Q: One phenylalanine in the target, a UPF0301 protein (ERX46_10745) from Crocinitomicaceae, touches all three CDR loops of the starting nanobody.

Target sequence: MAIDLSFENKRKPRKGRVLISDPFSKDDYFGRSVVYMCDYNSEGTFGFVLTNFLDIDLSEVAKNFPDVGANIGIGGPVQTENIFFIHTLGDGLPGSIEVDDGIYIGGDYDLLTEQLNDGTADPSKVRFFLGYSGWDPGQLEEEINRNNWIVAPVLNPLEIMDTSITDIWQRFMKREGKKYDILSRAPIDFNDN

Starting nanobody: QVQLQESGGGLVQAGGSLRLSCKASGISVSRNEVTWYRQAPGKERELVALITGLATIKTVDSVKGRFTISRDNVQNTVYLEMNNLKPEDTAVYYCNAEKMLSGVEYWGQGTQVTVSS

Modelled complex:
């Protein structure tokens, strides 16, 4: 009797959940990635890839970026020249929208940078991204139906806010159980050879 | 079809206030980038403030602290609250909407703001 190791989604997508990518995808942005869904509805989905990081200190090359040692994510292929952010600073940052469980998206960027520069905002409570990921209406559902992603909850904000974690995809796979832990150990080219 | 209709412009004395509205149809202001631009006679159009579908808000330095962009998702409308107006704020103000995924842009016809000294 064969053990079922299929990569199949069993949860509905919603904002505040993550997408965990198929272990055998070779996509440059999304291969072995985790995407945080900031919005999900009939008009489509926006999110940030949590697993890709910029290799340089952005404060040294970008004028209005705060010098707080931030570890900048590469959030996806859309608008890669623009800065976006999520945070746990509460509703005190004007214009922010709560996504889920005290994680907010956006707000007044100029005020945020002032607060980071003068030390009144804790930089560990903010996560910056260059670019974002987007899906047209129906597109994400089609990708899930093709088993490109499984959907998982965020159990505490540090799972997505702590930028020191470098094995995010493996951690989410292991958290999903023994089947997915086994799948996470397979080499990416397993089916090629 | 997408339409953007600006309103709320007019003549005001220096130090006064106005609130501009950009009412959208055919495009959601909550999921797309909406930008206020202005253009004075003989000058290039310049960005004033924006709000994105990811809720990022930016305001140009020359109006920071005086102008505030906001949106009402129920009315599908973006506002520019302009306080402490100066003669150099005199311009036609345009609303621009940009679809976040495709980058397709739409423009309103503009509303005149005139600030007398």
């Amino acid at each position: 009797m064969a053990i079922d190791l299929s990569f199949e989604n069993k949860r509905k997508p919603r904002k505040g959940r993550v997408l965990i990518s198929d272990p055998f995808s070779k996509d440059d942005y999304f291969g072995r990635s985790v995407v945080y869904m900031c919005d999900y509805n009939s008009e489509g989905t926006f999110g940030f890839v949590l697993t890709n990081f910029l290799d340089i200190d952005l404060s040294e090359v970008a004028k209005n970026f705060p010098d707080v040692g931030a570890n900048i994510g590469i959030g996806g292929p859309v608008q890669t020249e623009n800065i976006f952010f999520i945070h746990t600073l509460g509703d005190g940052l004007p214009g922010s929208i709560e996504v889920d469980d005290g994680i907010y998206i956006g707000g007044d960027y100029d005020l945020l940078t002032e607060q980071l520069n003068d030390g009144t905002a804790d930089p560990s409570k903010v996560r910056f991204f260059l670019g974002y990921s987007g899906w047209d209406p129906g597109q994400l559902e089609e990708e899930i139906n093709r088993n490109n992603w499984i959907v998982a909850p965020v159990l505490n904000p540090l799972e997505i806010m702590d930028t020191s974690i470098t094995d995010i995809w493996q951690r989410f796979m292991k958290r999903e159980g023994k089947k997915y832990d086994i799948l996470s150990r397979a080499p990416i080219d397993f089916n090629d050879n | 079809q997408v339409q953007l209709q600006e309103s709320g412009g007019g003549l005001v004395q220096a130090g006064g206030s106005l609130r501009l509205s950009c009412k959208a149809s055919g495009i959601s202001v909550s999921r797309n980038e909406v930008t206020w631009y202005r253009q004075a006679p003989g000058k290039e159009r310049e960005l004033v403030a924006l709000i994105t579908g990811l809720a990022t808000i930016k305001t140009v330095d020359s109006v920071k602290g005086r102008f505030t962009i906001s949106r009402d998702n129920v009315q599908n409308t973006v506002y520019l609250e302009m306080n402490n107006l100066k003669p150099e704020d005199t311009a036609v103000y345009y609303c621009n909407a940009e679809k976040m995924l495709s980058g397709v842009e739409y423009w309103g016809q503009g509303t005149q703001v005139t600030v007398s000294s």

How should I read what follows?

A: All structures and binding effects here are computed, not measured. Numbering is sequential along each chain, rather than an antibody scheme; that phenylalanine is Phe46. Substitutions are in the nanobody, and the residues they contact are the target's. Each candidate is compared with the parent sequence, the best design so far.

Q: What does Thr56 to Val do? This CDR2 threonine only grazes the target's Phe84, Phe85 and their surroundings.

A: It is predicted to improve binding and enters the parent sequence. Valine packs against both phenylalanines, probably because a methyl suits their rings better than a hydroxyl does.

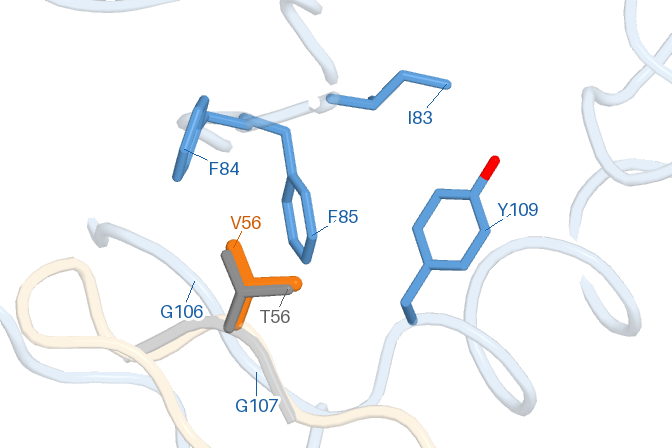
Thr56 to Val near Phe84 and Phe85, with the old side chain gray, the new orange and target residues blue. The close-ups each come from a single predicted structure, whose polar contacts are dashed; some don't hold up in repeat predictions, and the text doesn't count them.

Q: And Ala55 to Lys? Alanine rests against Ile97 and hydrogen-bonds to Gly107, backbone to backbone.

A: It is predicted to destabilize the complex greatly, and no reliable pose emerges. A long, charged side chain probably cannot fit beside the paired backbones.

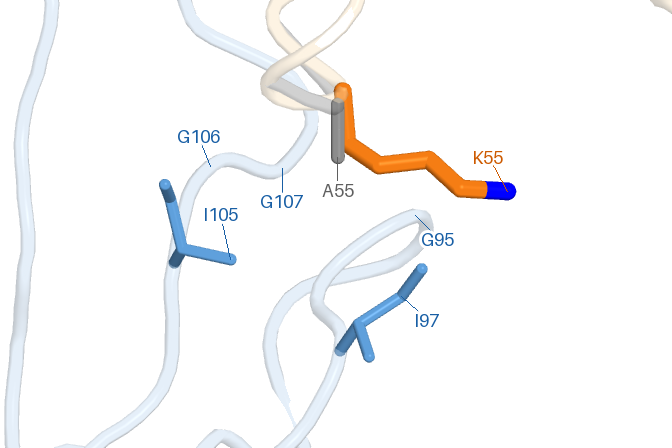
Ala55 to Lys near the target's Ile97 and Gly107.

Q: Leu54 sits among the target's Phe46, Phe48, Phe84, Ile105 and Tyr132. What about Leu54 to Tyr?

A: This candidate is expected to be a much weaker binder, with no dependable pose. The hydrophobic pocket may leave a hydroxyl without a partner.

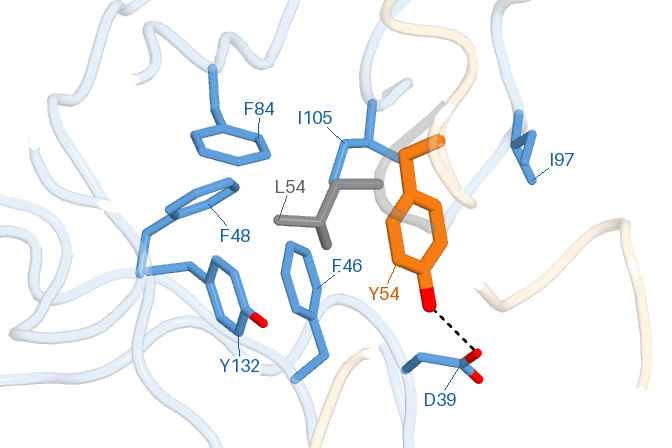
Leu54 to Tyr among the target's Phe46, Phe48 and Phe84.

Q: What about Arg31 to Lys, Glu33 to Lys and Glu98 to Tyr together? Arg31, in CDR1, forms salt bridges with Asp39 and Glu43, hydrogen-bonds to Asn41 and the Gly44 backbone, and contacts Phe46. Both glutamates just brush Gln79.

A: The trio is predicted to impair binding severely. The pose is uncertain, and no single substitution can be blamed.

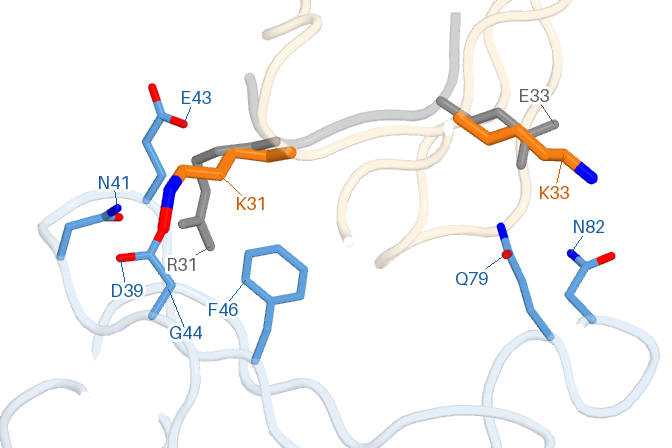
Arg31 to Lys and Glu33 to Lys near the target's Asp39, Glu43 and Gln79.

Q: Does Arg31 to Tyr, alone at that polar patch, make a difference?

A: Predicted binding is about unchanged, and the parent sequence stays. Tyrosine lies against Asn41 and Glu43, while the nanobody's Lys99 gains a salt bridge to Glu43, perhaps offsetting those lost.

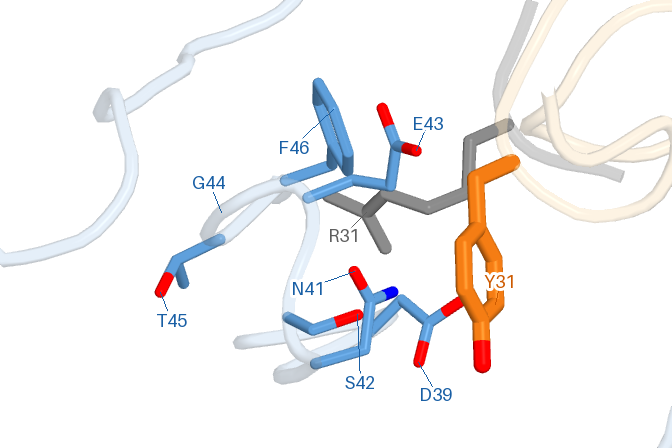
Arg31 to Tyr near the target's Asp39, Asn41 and Glu43.

Q: How do Ser28 to Leu, Leu54 to Met and Leu101 to Met fare together? Ser28 skims Glu43, Leu54 occupies the pocket, and Leu101, in CDR3, contacts Phe46 and Gly134 through Asp136.

A: The candidate is predicted to bind far more weakly. Met54 retains the pocket contacts and Leu28 meets Glu43, but Met101 keeps only Gly134, and Arg31 loses its Glu43 salt bridge. Either loss could contribute.

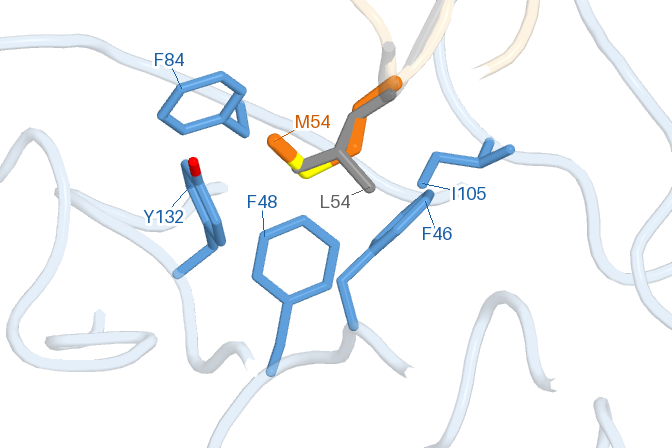
Leu54 to Met among the target's Phe46, Phe84 and Tyr132.

Q: What if Arg31 to Ile replaces the arginine bridging Asp39 and Glu43?

A: That is predicted to destabilize the complex greatly, leaving no trustworthy pose. Unlike arginine or tyrosine, isoleucine is short and entirely nonpolar, probably a poor match for this acidic patch.

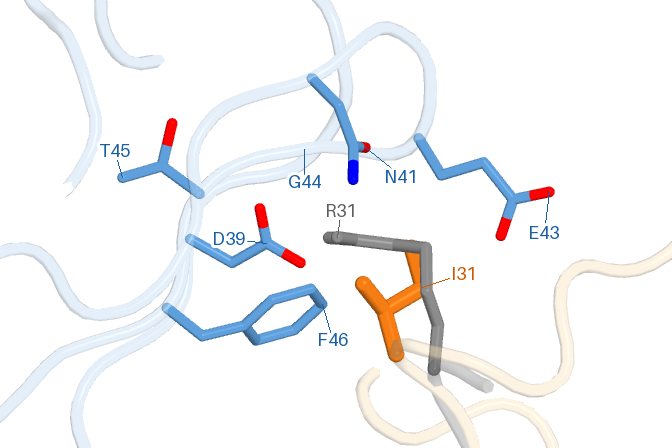
Arg31 to Ile near the target's Asp39 and Glu43.

Q: Consider Thr52 to Asp, Leu54 to Phe and Thr59 to Arg. Thr52 grazes Phe84, Leu54 is in the pocket, and Thr59's backbone hydrogen-bonds to Asp110.

A: The combination is expected to be a stronger binder and becomes the parent sequence. Phe54 trades Ile105 for Cys38 and adds a backbone hydrogen bond to Gly106. Arg59 forms salt bridges with Asp108 and Asp110, while Asp52 still only grazes Phe84. Fuller packing and matched charges may both help, though neither is isolated.

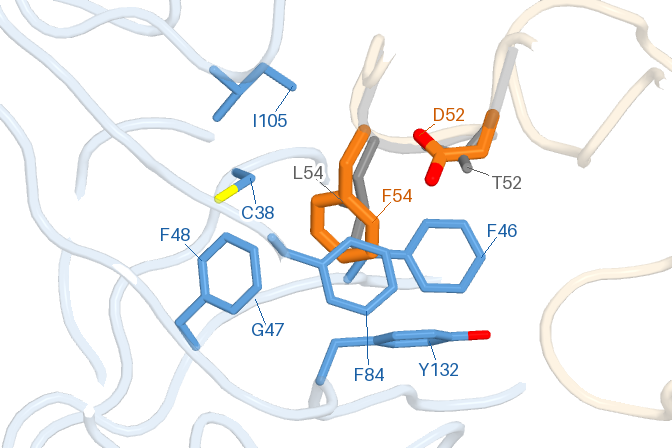
Leu54 to Phe and Thr52 to Asp near the target's Cys38, Phe46 and Phe84.

Q: Gly53 makes only faint contact with Ile105. What does Gly53 to Glu do?

A: It is predicted to impair binding. Glutamate hydrogen-bonds to Tyr132, but the nanobody's Arg31 loses its bond to Asn41 and CDR3 contacts shift. A side chain here may crowd neighboring loops.

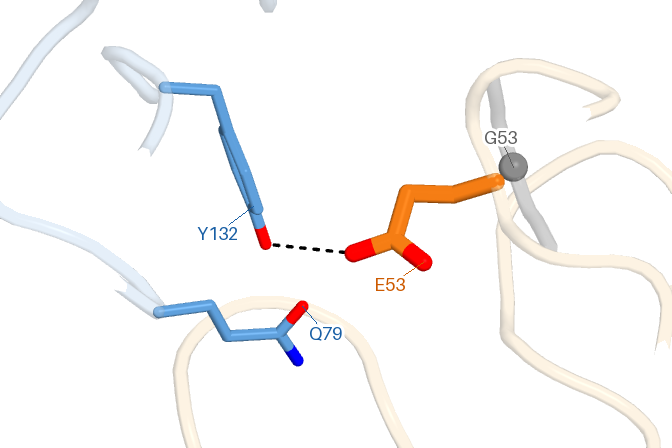
Gly53 to Glu near the target's Gln79 and Tyr132.

Q: And Arg31 to Thr, Ile57 to Val and Arg59 to Leu together? Both arginines bridge to acidic residues; Ile57 pairs its backbone with Gly107 and Tyr109 and leans on Asp108.

A: This candidate is predicted to bind more weakly. Thr31 still hydrogen-bonds to Asn41, Val57 keeps the backbone pairing, and Leu59 hardly reaches Asp110. Losing both arginines' salt bridges is a plausible cause, even though the nanobody's Lys99 gains one.

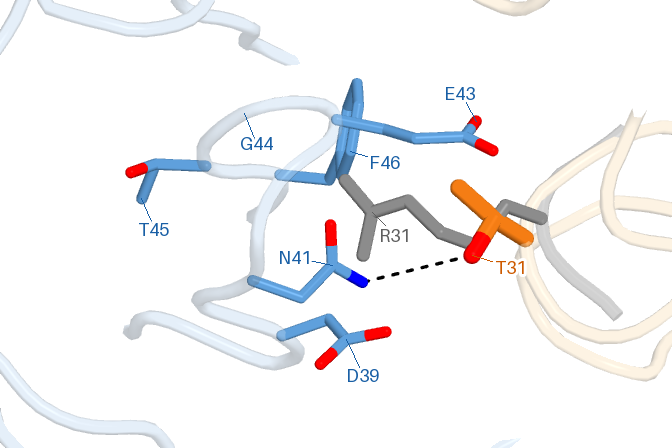
Arg31 to Thr near the target's Asp39, Asn41 and Glu43.

Q: Asp52 has just a glancing contact with Phe84. What about Asp52 to Tyr?

A: A much weaker binder is expected, and no convincing pose appears. There may be too little room for a ring.

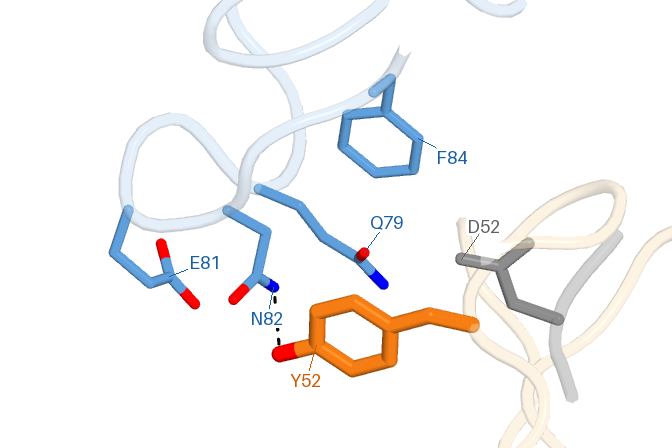
Asp52 to Tyr near the target's Asn82 and Phe84.

Q: What follows from Asp52 to Leu, Gly53 to Tyr and Leu101 to Ala? The first two positions lightly touch Phe84 and Ile105, respectively; Leu101 contacts Phe46, Gly134 and Asp136.

A: Together they are predicted to impair binding severely. Leu52 meets Asn82 and Phe84, and Tyr53 hydrogen-bonds to Asp39, but Ala101 has no lasting contact and Arg31 loses its Asn41, Gly44 and Phe46 interactions. The losses apparently outweigh the gains.

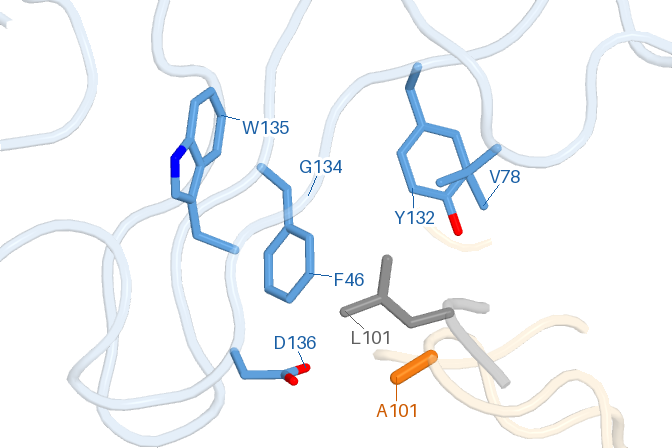
Leu101 to Ala near the target's Phe46, Gly134 and Asp136.

Q: And Leu101 to Val alone, against that same Phe46, Gly134 and Asp136 surface?

A: It is predicted to destabilize the complex. Valine only skims Phe46 and Tyr132, suggesting that it lacks leucine's reach.

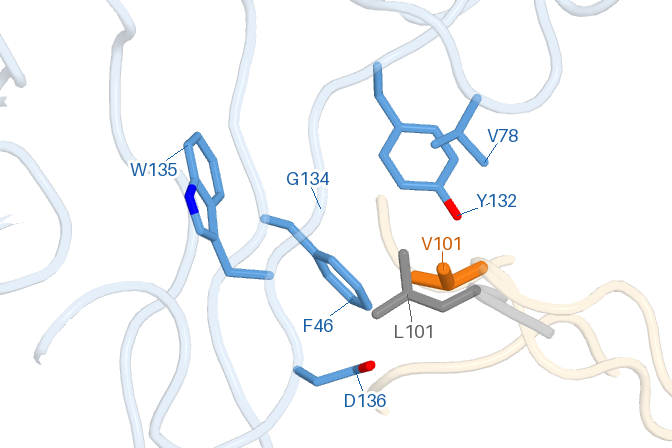
Leu101 to Val near the target's Phe46 and Tyr132.

Q: Phe54 contacts Cys38, Phe46, Phe48, Phe84 and Tyr132. What does Phe54 to Tyr do?

A: The candidate is predicted to bind far more weakly, without a reliable pose. Only a hydroxyl is added, which suggests that burying it is costly.

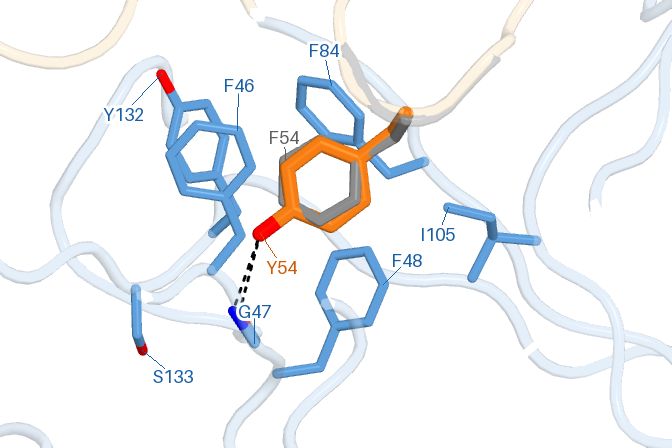
Phe54 to Tyr among the target's Phe46, Phe48 and Tyr132.

Q: What about Ile57 to Leu, where isoleucine pairs with the Gly107 and Tyr109 backbone and rests on Gly107 and Asp108?

A: A weaker binder is expected. Leucine keeps the same contacts, so they do not explain it. Isoleucine's β-branching may better support an extended backbone.

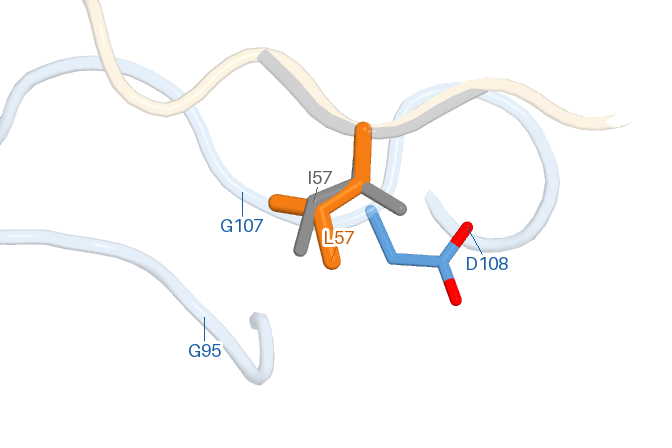
Ile57 to Leu near the target's Gly107 and Asp108.

Q: And Phe54 to Trp, in the pocket lined by Phe46, Phe48 and Phe84?

A: It is predicted to impair binding greatly. Tryptophan additionally reaches Gly47 and Ile105, but the backbone bond to Gly106 disappears, Val56 loses Phe84, and Arg31 loses its bonds to Asn41 and Gly44. The larger ring probably displaces the nanobody.

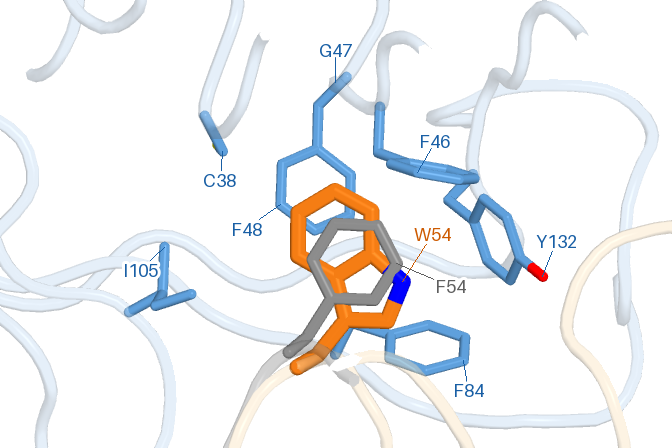
Phe54 to Trp among the target's Cys38, Phe46 and Phe84.

Q: Asn32, in CDR1, has no persistent target contact. What does Asn32 to Ser do?

A: It is predicted to stabilize the complex and is carried forward. Serine makes no persistent contact either, but the nanobody's Ser28 gains a hydrogen bond to Glu43, and Arg31 gains one to that residue's backbone. The effect is probably indirect, through the loop's shape.

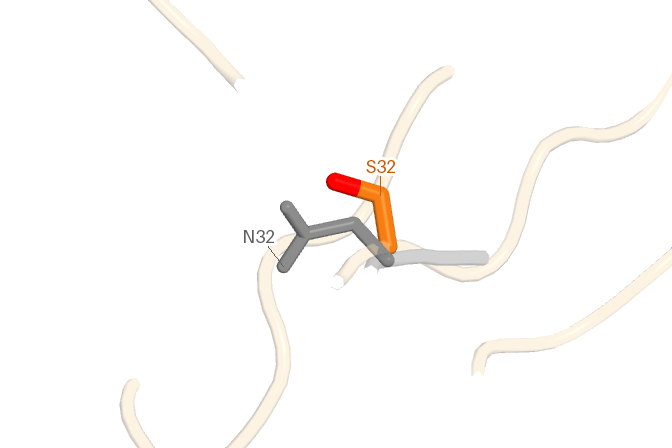
Asn32 to Ser, with no target residue close enough to be drawn.

Q: Which design comes out best?

A: The one combining Asn32 to Ser, Thr52 to Asp, Leu54 to Phe, Thr56 to Val and Thr59 to Arg. It is predicted to bind far more tightly than the starting nanobody, with a confidently modelled interface.

Final sequence: QVQLQESGGGLVQAGGSLRLSCKASGISVSRSEVTWYRQAPGKERELVALIDGFAVIKRVDSVKGRFTISRDNVQNTVYLEMNNLKPEDTAVYYCNAEKMLSGVEYWGQGTQVTVSS

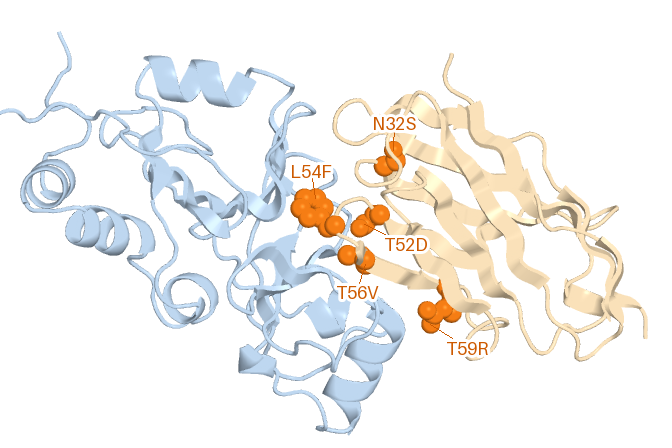
The final complex, with the target pale blue, the nanobody pale orange and side chains that differ from the start as orange spheres.

Q: What does this target want from a binder?

A: The predictions favor a hydrophobic CDR2 anchor: Phe54 in the pocket around the target's Phe46, and Val56 against Phe84 and Phe85. Beside these, small Ala55 and branched Ile57 pair with the target's backbone at Gly107 and Tyr109.

Arginines suit the flanking acidic patches, Arg31 at the target's Asp39 and Arg59 at Asp108 and Asp110, although tyrosine is tolerated at 31 and Arg59's benefit is not isolated. In CDR3, Met100 covers Phe46 and Tyr132, and Leu101 reaches Gly134 and Trp135. Serine is preferred to asparagine at 32.

The predictions disfavor tyrosine or tryptophan at nanobody position 54, lysine at 55, tyrosine at 52, isoleucine at 31, leucine at 57, replacing Gly53 with glutamate, and shortening Leu101.